# Nanobody substitutions against a DNA-binding response regulator

The target was a DNA-binding response regulator from Gammaproteobacteria.

Target sequence: MVKARILIIEDDLEISRLTAMYLEAENYETKIVNDGLLAIDTIKRYQPDLIILDLMLPGLDGIEICKQSRCFYFSPILVLTACADDMSEVSLLKLGADDYLTKPIHGSAH

Starting nanobody, numbered sequentially along the chain: QVQLVESGGGLVQVGGSLRLSCVVSGSISSLALMGWYRQAPGKRREMVADILGTVFTNYAGSVKGRFTISRDNAKKTSYLQMNNVKPEDTGVYYCRLFFNNEYWGQGTQVTVSS

Here is the predicted structure of the unmutated complex.
């Protein structure tokens, strides 16, 4: 029996795959969305217990994904970004996210 | 290298409170799963609580409503607030960190006196 269902919204294929592997090893069920244009529909269909959302998605505004999902999704959203300088607690509150974490540096993976 | 150091264990009266801390040295991911496990004499090590990020928590049924796990990523510290402790809470409490690899602390003894 799985602990929870986690949706990972992350365009980097290696980061998303590794994140899913780590969580699945801890008995979470995961689903990956690499294309932000599919995010809202996938949230509705998958109904996750937690969303891990990378704001640094190319072409699509991760901030907008967070805002739009909050119209119908009320479970936790954990926002990740590589650039902490551009995000503040005020921005997190405006997003409606529950947590704002800086992504680790990619050094060991690259 | 990653090392975990627990503190805050000791003797506590039934119904009392105790706060455990686990400080992580070395580099860790903010997505690392941090948790607390315990082992009573003659029993298997069991999960008490874990936390993903700073908000996504999971608790063993026997401690739900009495214990609270929290995490301070800036301090690389996990906390276990133990309230309304019972004799069955007696044991060695271990801090656990999982990201790629599994890391354990050496444990801190909690003894609930009746």
């Amino acid at each position: 029996m799985v602990k929870a269902r986690i949706l990972i919204i992350e365009d980097d294929l290696e980061i998303s795959r590794l994140t899913a592997m780590y969580l699945e090893a801890e008995n979470y069920e995961t689903k990956i969305v690499n294309d932000g244009l599919l995010a809202i529909d996938t949230i509705k269909r998958y109904q996750p217990d937690l969303i891990i959302l990378d704001l640094m998605l190319p072409g699509l505004d991760g901030i907008e994904i967070c805002k739009q999902s909050r119209c119908f999704y009320f479970s936790p959203i954990l926002v990740l970004t590589a650039c902490a300088d551009d995000m503040s607690e005020v921005s997190l509150l405006k997003l409606g996210a529950d947590d704002y974490l800086t992504k680790p540096i990619h050094g060991s993976a690259h | 290298q990653v090392q975990l150091v627990e503190s805050g264990g000791g003797l506590v009266q039934v119904g009392g409170s105790l706060r455990l801390s686990c400080v992580v040295s070395g580099s860790i991911s903010s997505l690392a799963l941090m948790g607390w496990y315990r082992q009573a004499p003659g029993k298997r090590r069991e999960m008490v609580a874990d936390i993903l990020g700073t908000v996504f928590t999971n608790y063993a049924g026997s401690v739900k409503g009495r214990f609270t796990i929290s995490r301070d990523n800036a301090k690389k510290t996990s906390y276990l607030q133990m309230n309304n402790v019972k004799p069955e809470d007696t044991g060695v409490y271990y801090c656990r960190l999982f990201f790629n690899n599994e890391y354990w602390g050496q444990g801190t003894q909690v003894t609930v006196s009746s």

All structures and binding outcomes described here were computed, and none was measured.

## CDR2 and CDR1 near target D98 to T102

In round 1, the CDR2 substitution V55L was predicted to impair binding. Valine had rested against target D98 and D99, whereas the leucine variant could not be placed reliably on the target. The compact, β-branched valine may have fitted this site better, and it was retained.

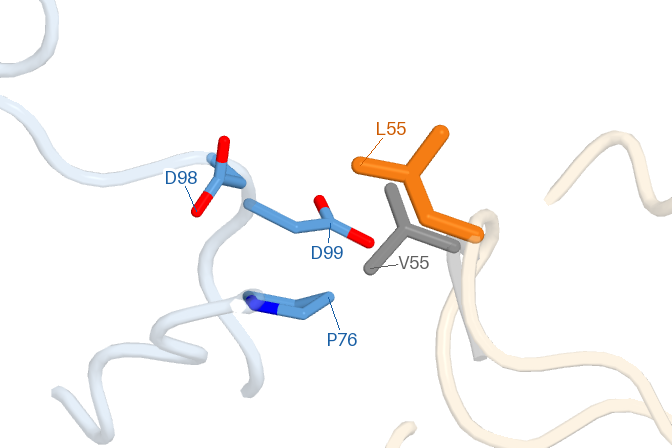
V55L near target P76, D98 and D99, with the old side chain in gray, the new one in orange and target residues in blue. These views use one predicted model apiece and draw its polar contacts as dashes; the description keeps to bonds found in a majority of the models.

Round 2 tried S30V in CDR1, and computed binding stayed about level. Serine had touched target L101 and hydrogen-bonded to the backbone of target T102. Valine kept only the L101 contact, suggesting that the hydrogen bond contributed little. The substitution was not adopted.

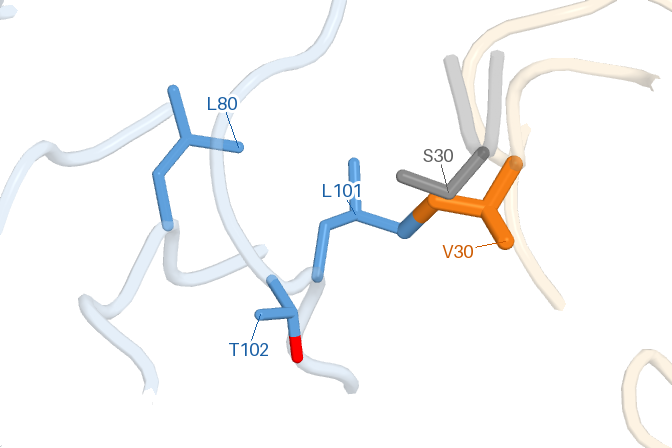
S30V beside target L80, L101 and T102.

G53Y in CDR2, tested in round 3, gave a large predicted loss. Glycine had only grazed target L78, D99 and L101, and with tyrosine no dependable binding arrangement emerged. A rigid aromatic ring may have been hard to accommodate there. Glycine stayed.

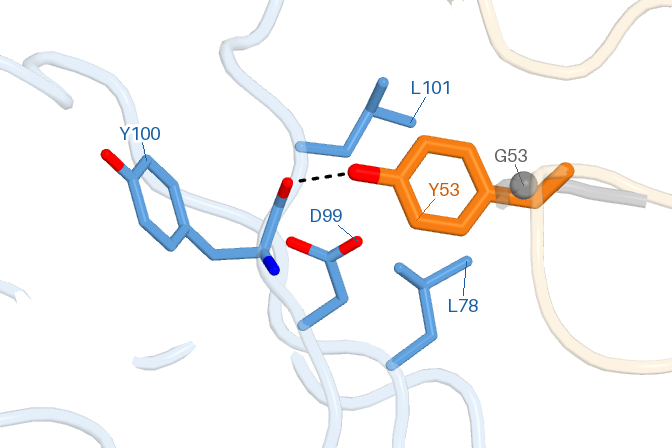
G53Y with target L78, D99, Y100 and L101.

Round 4 made V55Y, which was predicted to be damaging. The valine contacts with target D98 and D99 again gave way to an uncertain placement. Both leucine and tyrosine had now been rejected, pointing to a preference for a small side chain at this position.

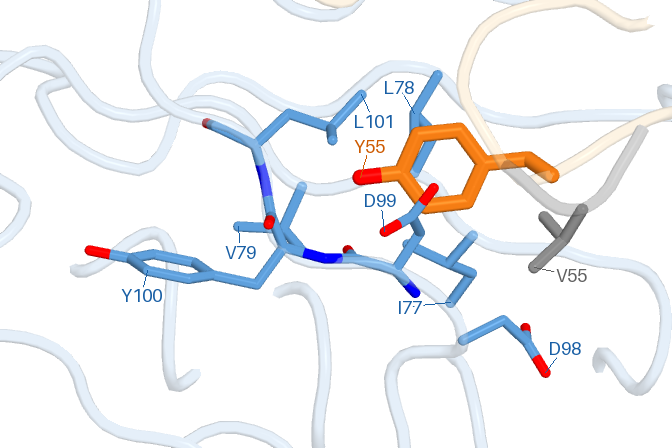
V55Y laid onto the earlier design's pose, near target I77 to V79 and D98 to L101.

## The charges facing target K3 and E26

Computed binding went down in round 5 with D50R in CDR2. Aspartate had formed a salt bridge with target K3, and the arginine variant had no reliable pose. Reversing the charge presumably replaced attraction to the lysine with repulsion. Aspartate was kept.

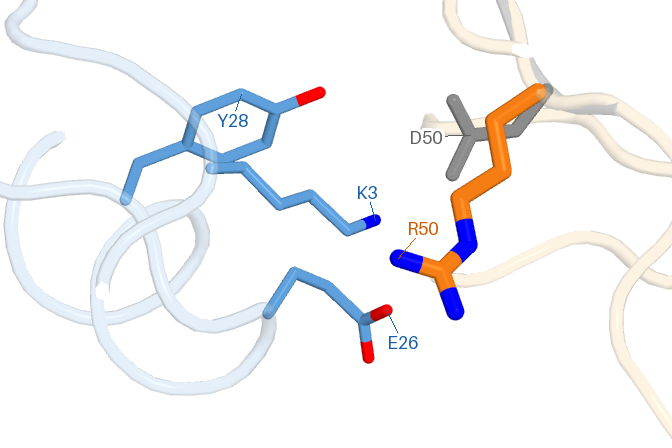
D50R superimposed on the earlier design's pose, with target K3, E26 and Y28.

In round 6, R96Y in CDR3 brought a predicted loss. Arginine had paired with the carboxylate of target E26, a salt bridge that neutral tyrosine cannot make. That was a plausible cause, although the variant's position was too uncertain to interpret. The starting sequence remained the working design.

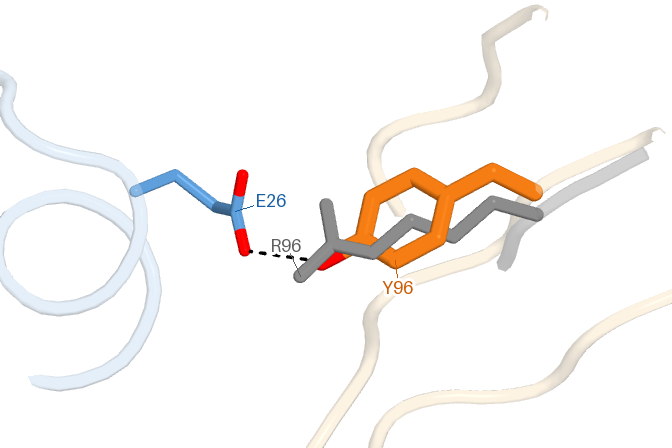
R96Y opposite target E26.

## CDR1 beside target L101

Round 7 introduced S30G, which was predicted to improve binding. Glycine gave up serine's hydrogen bond to target T102 and only brushed that residue and L101, while binder V55 lost its packing against target D99. These losses did not explain the gain, though glycine may have let the loop adopt a more comfortable backbone shape. S30G entered the working design.

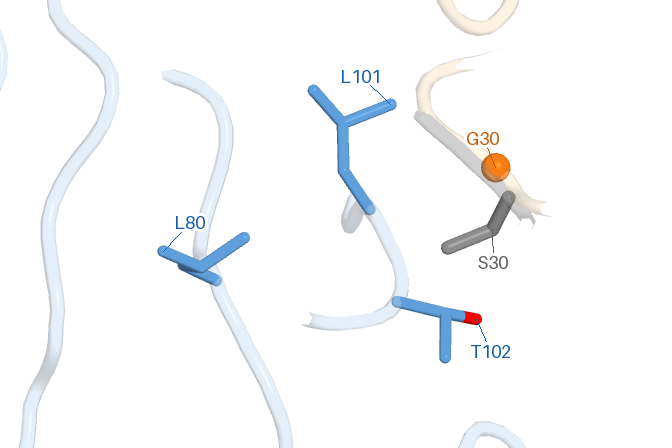
S30G near target L80, L101 and T102.

## The salt bridges of CDR2 and CDR3

D50N, in round 8, was predicted to impair binding severely. Asparagine is close to aspartate in size but lacks the charge that had paired with target K3, and the variant found no convincing pose. This suggested that the charge itself mattered. The substitution was dropped.

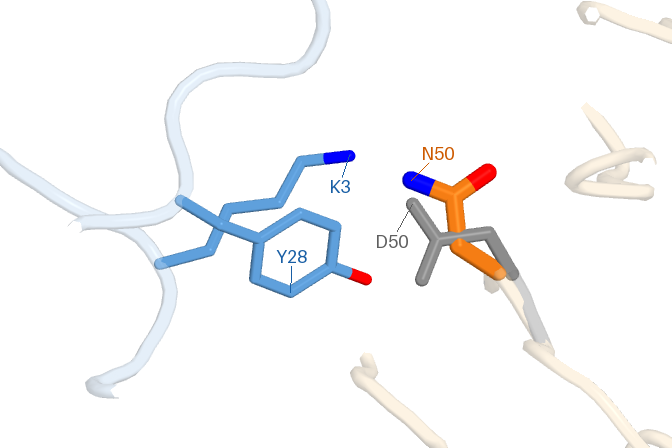
D50N laid onto the earlier design's pose, beside target K3 and Y28.

Round 9 tested D50S, and computed binding fell. The salt bridge to target K3 disappeared and the nanobody took a different pose, in which serine made only glancing contact with target D99. Aspartate, which may have helped set the binder's orientation, was retained.

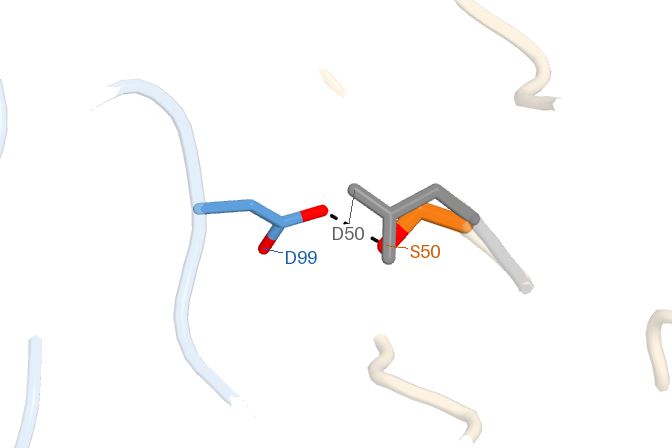
D50S near target D99, with the old binder laid onto the new pose.

Round 10 repeated R96Y, now on the working design carrying G30, and the predicted loss was large. Once more, removing the partner of target E26 left no trustworthy model of the complex. The result supported a role for this salt bridge in both backgrounds, and arginine stayed.

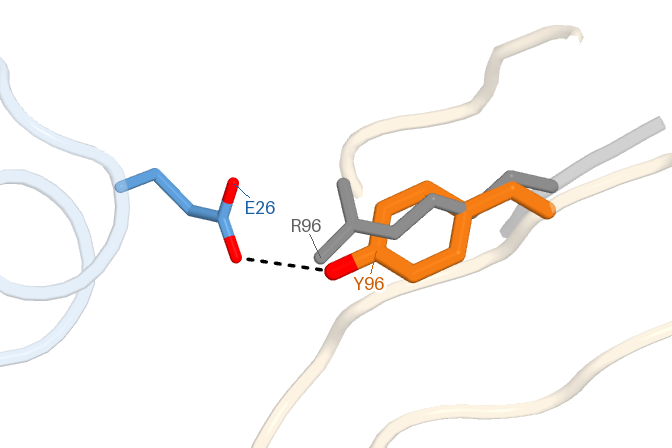
R96Y and target E26.

## CDR3 around target Y22

In round 11, N100Y was predicted to be tolerated, with binding about unchanged. In the working design, asparagine had only skimmed target Y22. Tyrosine lay against target L18 instead, while binder D50 came close to the like charge of target E26. The two effects may have offset each other, and the substitution was not carried forward.

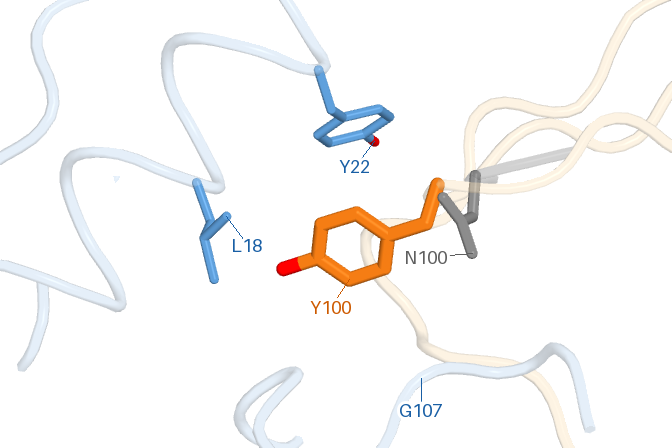
N100Y with target L18, Y22 and G107.

Computed binding went up with F99M in round 12. Phenylalanine had packed against target Y22, which methionine scarcely reached, and neighboring binder F98 lost its contact with target A25. The contacts offered no clear reason for the gain; a flexible side chain may simply have eased the loop's fit. M99 joined the working design.

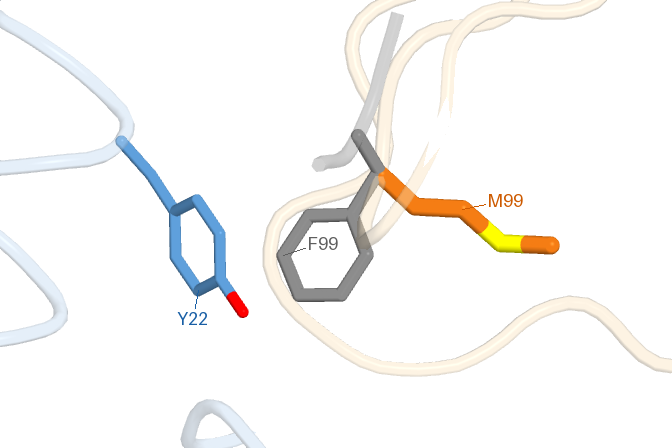
F99M beside target Y22.

## CDR1 near target I105

Round 13 made S29H and produced a predicted gain. Serine had lightly touched target I105, but histidine held no consistent contact with the target, so direct interactions did not account for the result. H29 was carried forward.

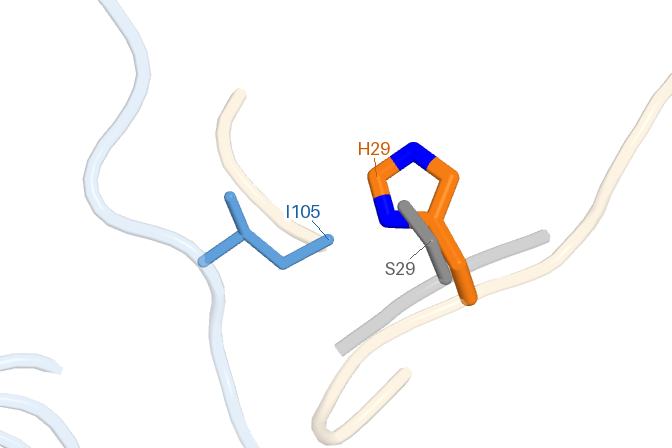
S29H and target I105.

## CDR2 and its neighboring loops across the target's face

In round 14, F56M in CDR2 was predicted to be strongly damaging. Phenylalanine had sat among target A4, Y28, D49 and L50, and methionine kept these contacts except for Y28. Binder L52 also lost its packing on target L101, as did binder V55 on target D98. The substitution appeared to loosen the wider loop and was discarded.

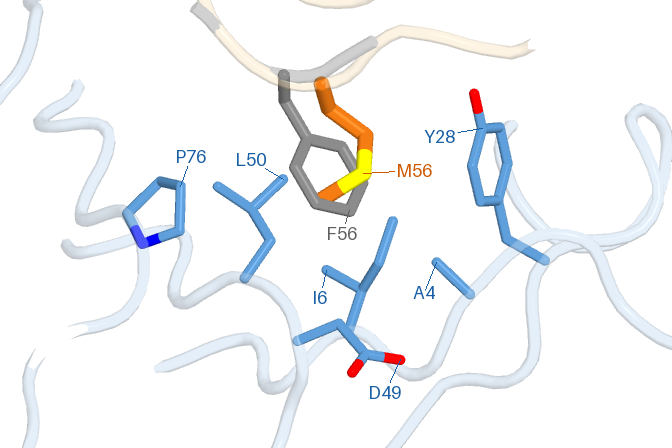
F56M among target A4, I6, Y28, D49, L50 and P76.

Round 15 tried D50E, and computed binding went down. Glutamate preserved the salt bridge to target K3, added packing against it and hydrogen-bonded to target Y28, but it also brought its negative charge near target E26. Repulsion or the longer side chain's fit may have outweighed the additions, although a similar approach to E26 had been tolerated in round 11. D50 remained.

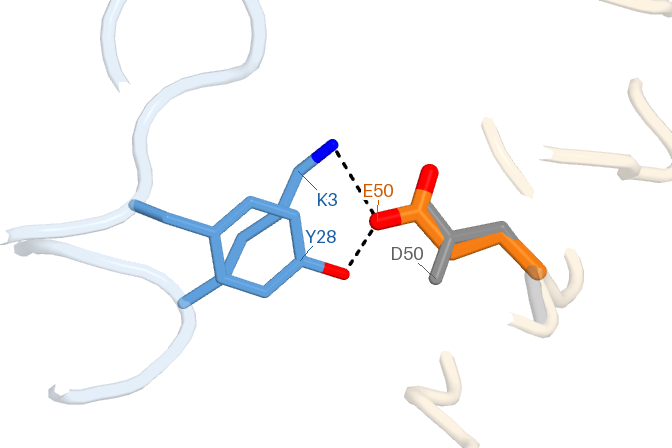
D50E with target K3 and Y28.

Round 16 combined L33I in CDR1 with G53R and F56L in CDR2, and together they were predicted to improve binding. Isoleucine lay against target E26, as leucine had. Where glycine had hardly met the target, R53 formed a salt bridge with target D99 and a hydrogen bond to the backbone of target Y100. L56 kept phenylalanine's partners, including the target Y28 that methionine had lost, and added target I6.

The pose also shifted. Binder L31 gained a backbone hydrogen bond to target Y22 and packing on target I52 while leaving target T19, and binder L52 moved from target L101 to L23. Arginine's flexibility and positive charge may have suited the acidic D99 in a way that tyrosine had not in round 3, but no single substitution could be credited. All three entered the working design.

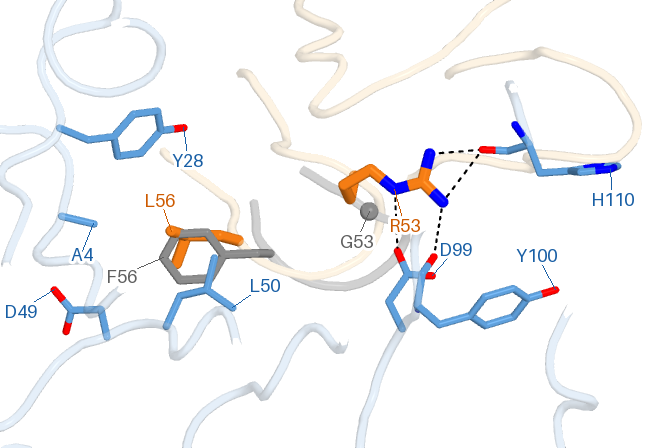
F56L and G53R with target A4, Y28, D49, L50, D99 and Y100.

T54V in CDR2 left computed binding essentially unchanged in round 17. Threonine had hydrogen-bonded to target D99 through both backbone and side chain, whereas the similarly shaped valine simply rested against it. Packing apparently served about as well as those bonds. Threonine was kept.

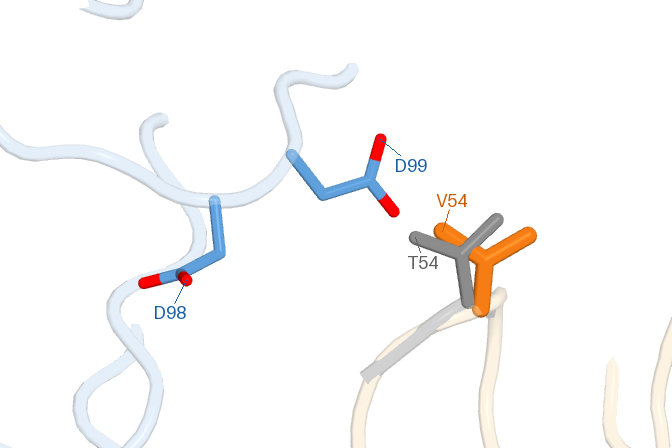
T54V beside target D98 and D99.

Round 18 combined G30S in CDR1 with F98Y and M99F in CDR3, for a predicted loss. The restored S30 and F99 regained their packing on target L101 and Y22, respectively. Y98 stayed against target E26 but lost the packing and backbone hydrogen bond that F98 had made with target Y22.

Elsewhere, binder L31 lost its packing on target Y22 and I52, and binder R53 settled against target L101. Binder D50 added packing on target K3 but approached the like charge of target E26. The two reversions undid earlier predicted gains, so the loss could not be assigned to F98Y alone. None of the three was adopted.

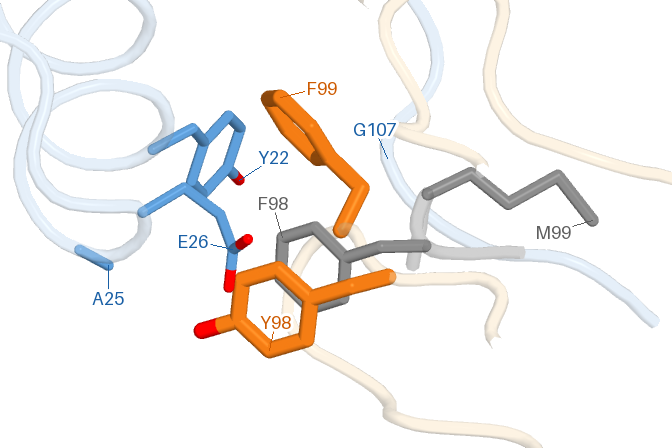
F98Y and M99F near target Y22, A25, E26 and G107.

## The whole interface

The best design was the working design from round 16, carrying S29H, S30G, L33I, G53R, F56L and F99M. Its predicted binding was far better than that of the starting nanobody, and its interface was modelled with confidence.

Final sequence: QVQLVESGGGLVQVGGSLRLSCVVSGSIHGLAIMGWYRQAPGKRREMVADILRTVLTNYAGSVKGRFTISRDNAKKTSYLQMNNVKPEDTGVYYCRLFMNNEYWGQGTQVTVSS

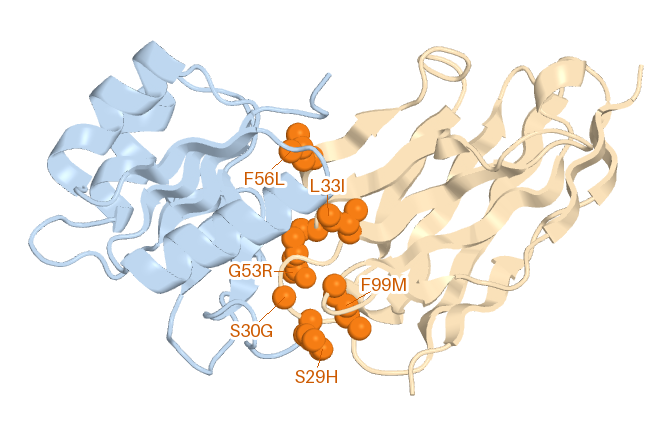
The final complex, with the target in pale blue, the binder in pale orange and side chains that differ from the start as orange spheres.

The predictions favored a binder that combined matched charges with hydrophobic packing. Aspartate at binder position 50, facing target K3, outperformed every replacement tried, including glutamate. Arginine at 96, facing target E26, was twice preferred over tyrosine. Binder R53 added a salt bridge to target D99, though it was tested only in combination.

For packing, the favored design placed binder L31 against target Y22, L23, I52 and L101, binder L52 against target L23 and Y28, and binder F98 against target Y22 and E26, although none of these was varied alone. The predictions preferred compact valine at binder position 55 and a hydrophobic residue at 56 that reached target Y28, as leucine and phenylalanine did. At the binder's margins they favored H29, G30 and M99 despite sparse contacts, and tolerated valine at 54 and tyrosine at 100.

The changes to avoid, by these predictions, were neutralizing, reversing or lengthening binder D50, enlarging V55, placing tyrosine at 53 or 96, and using methionine at 56.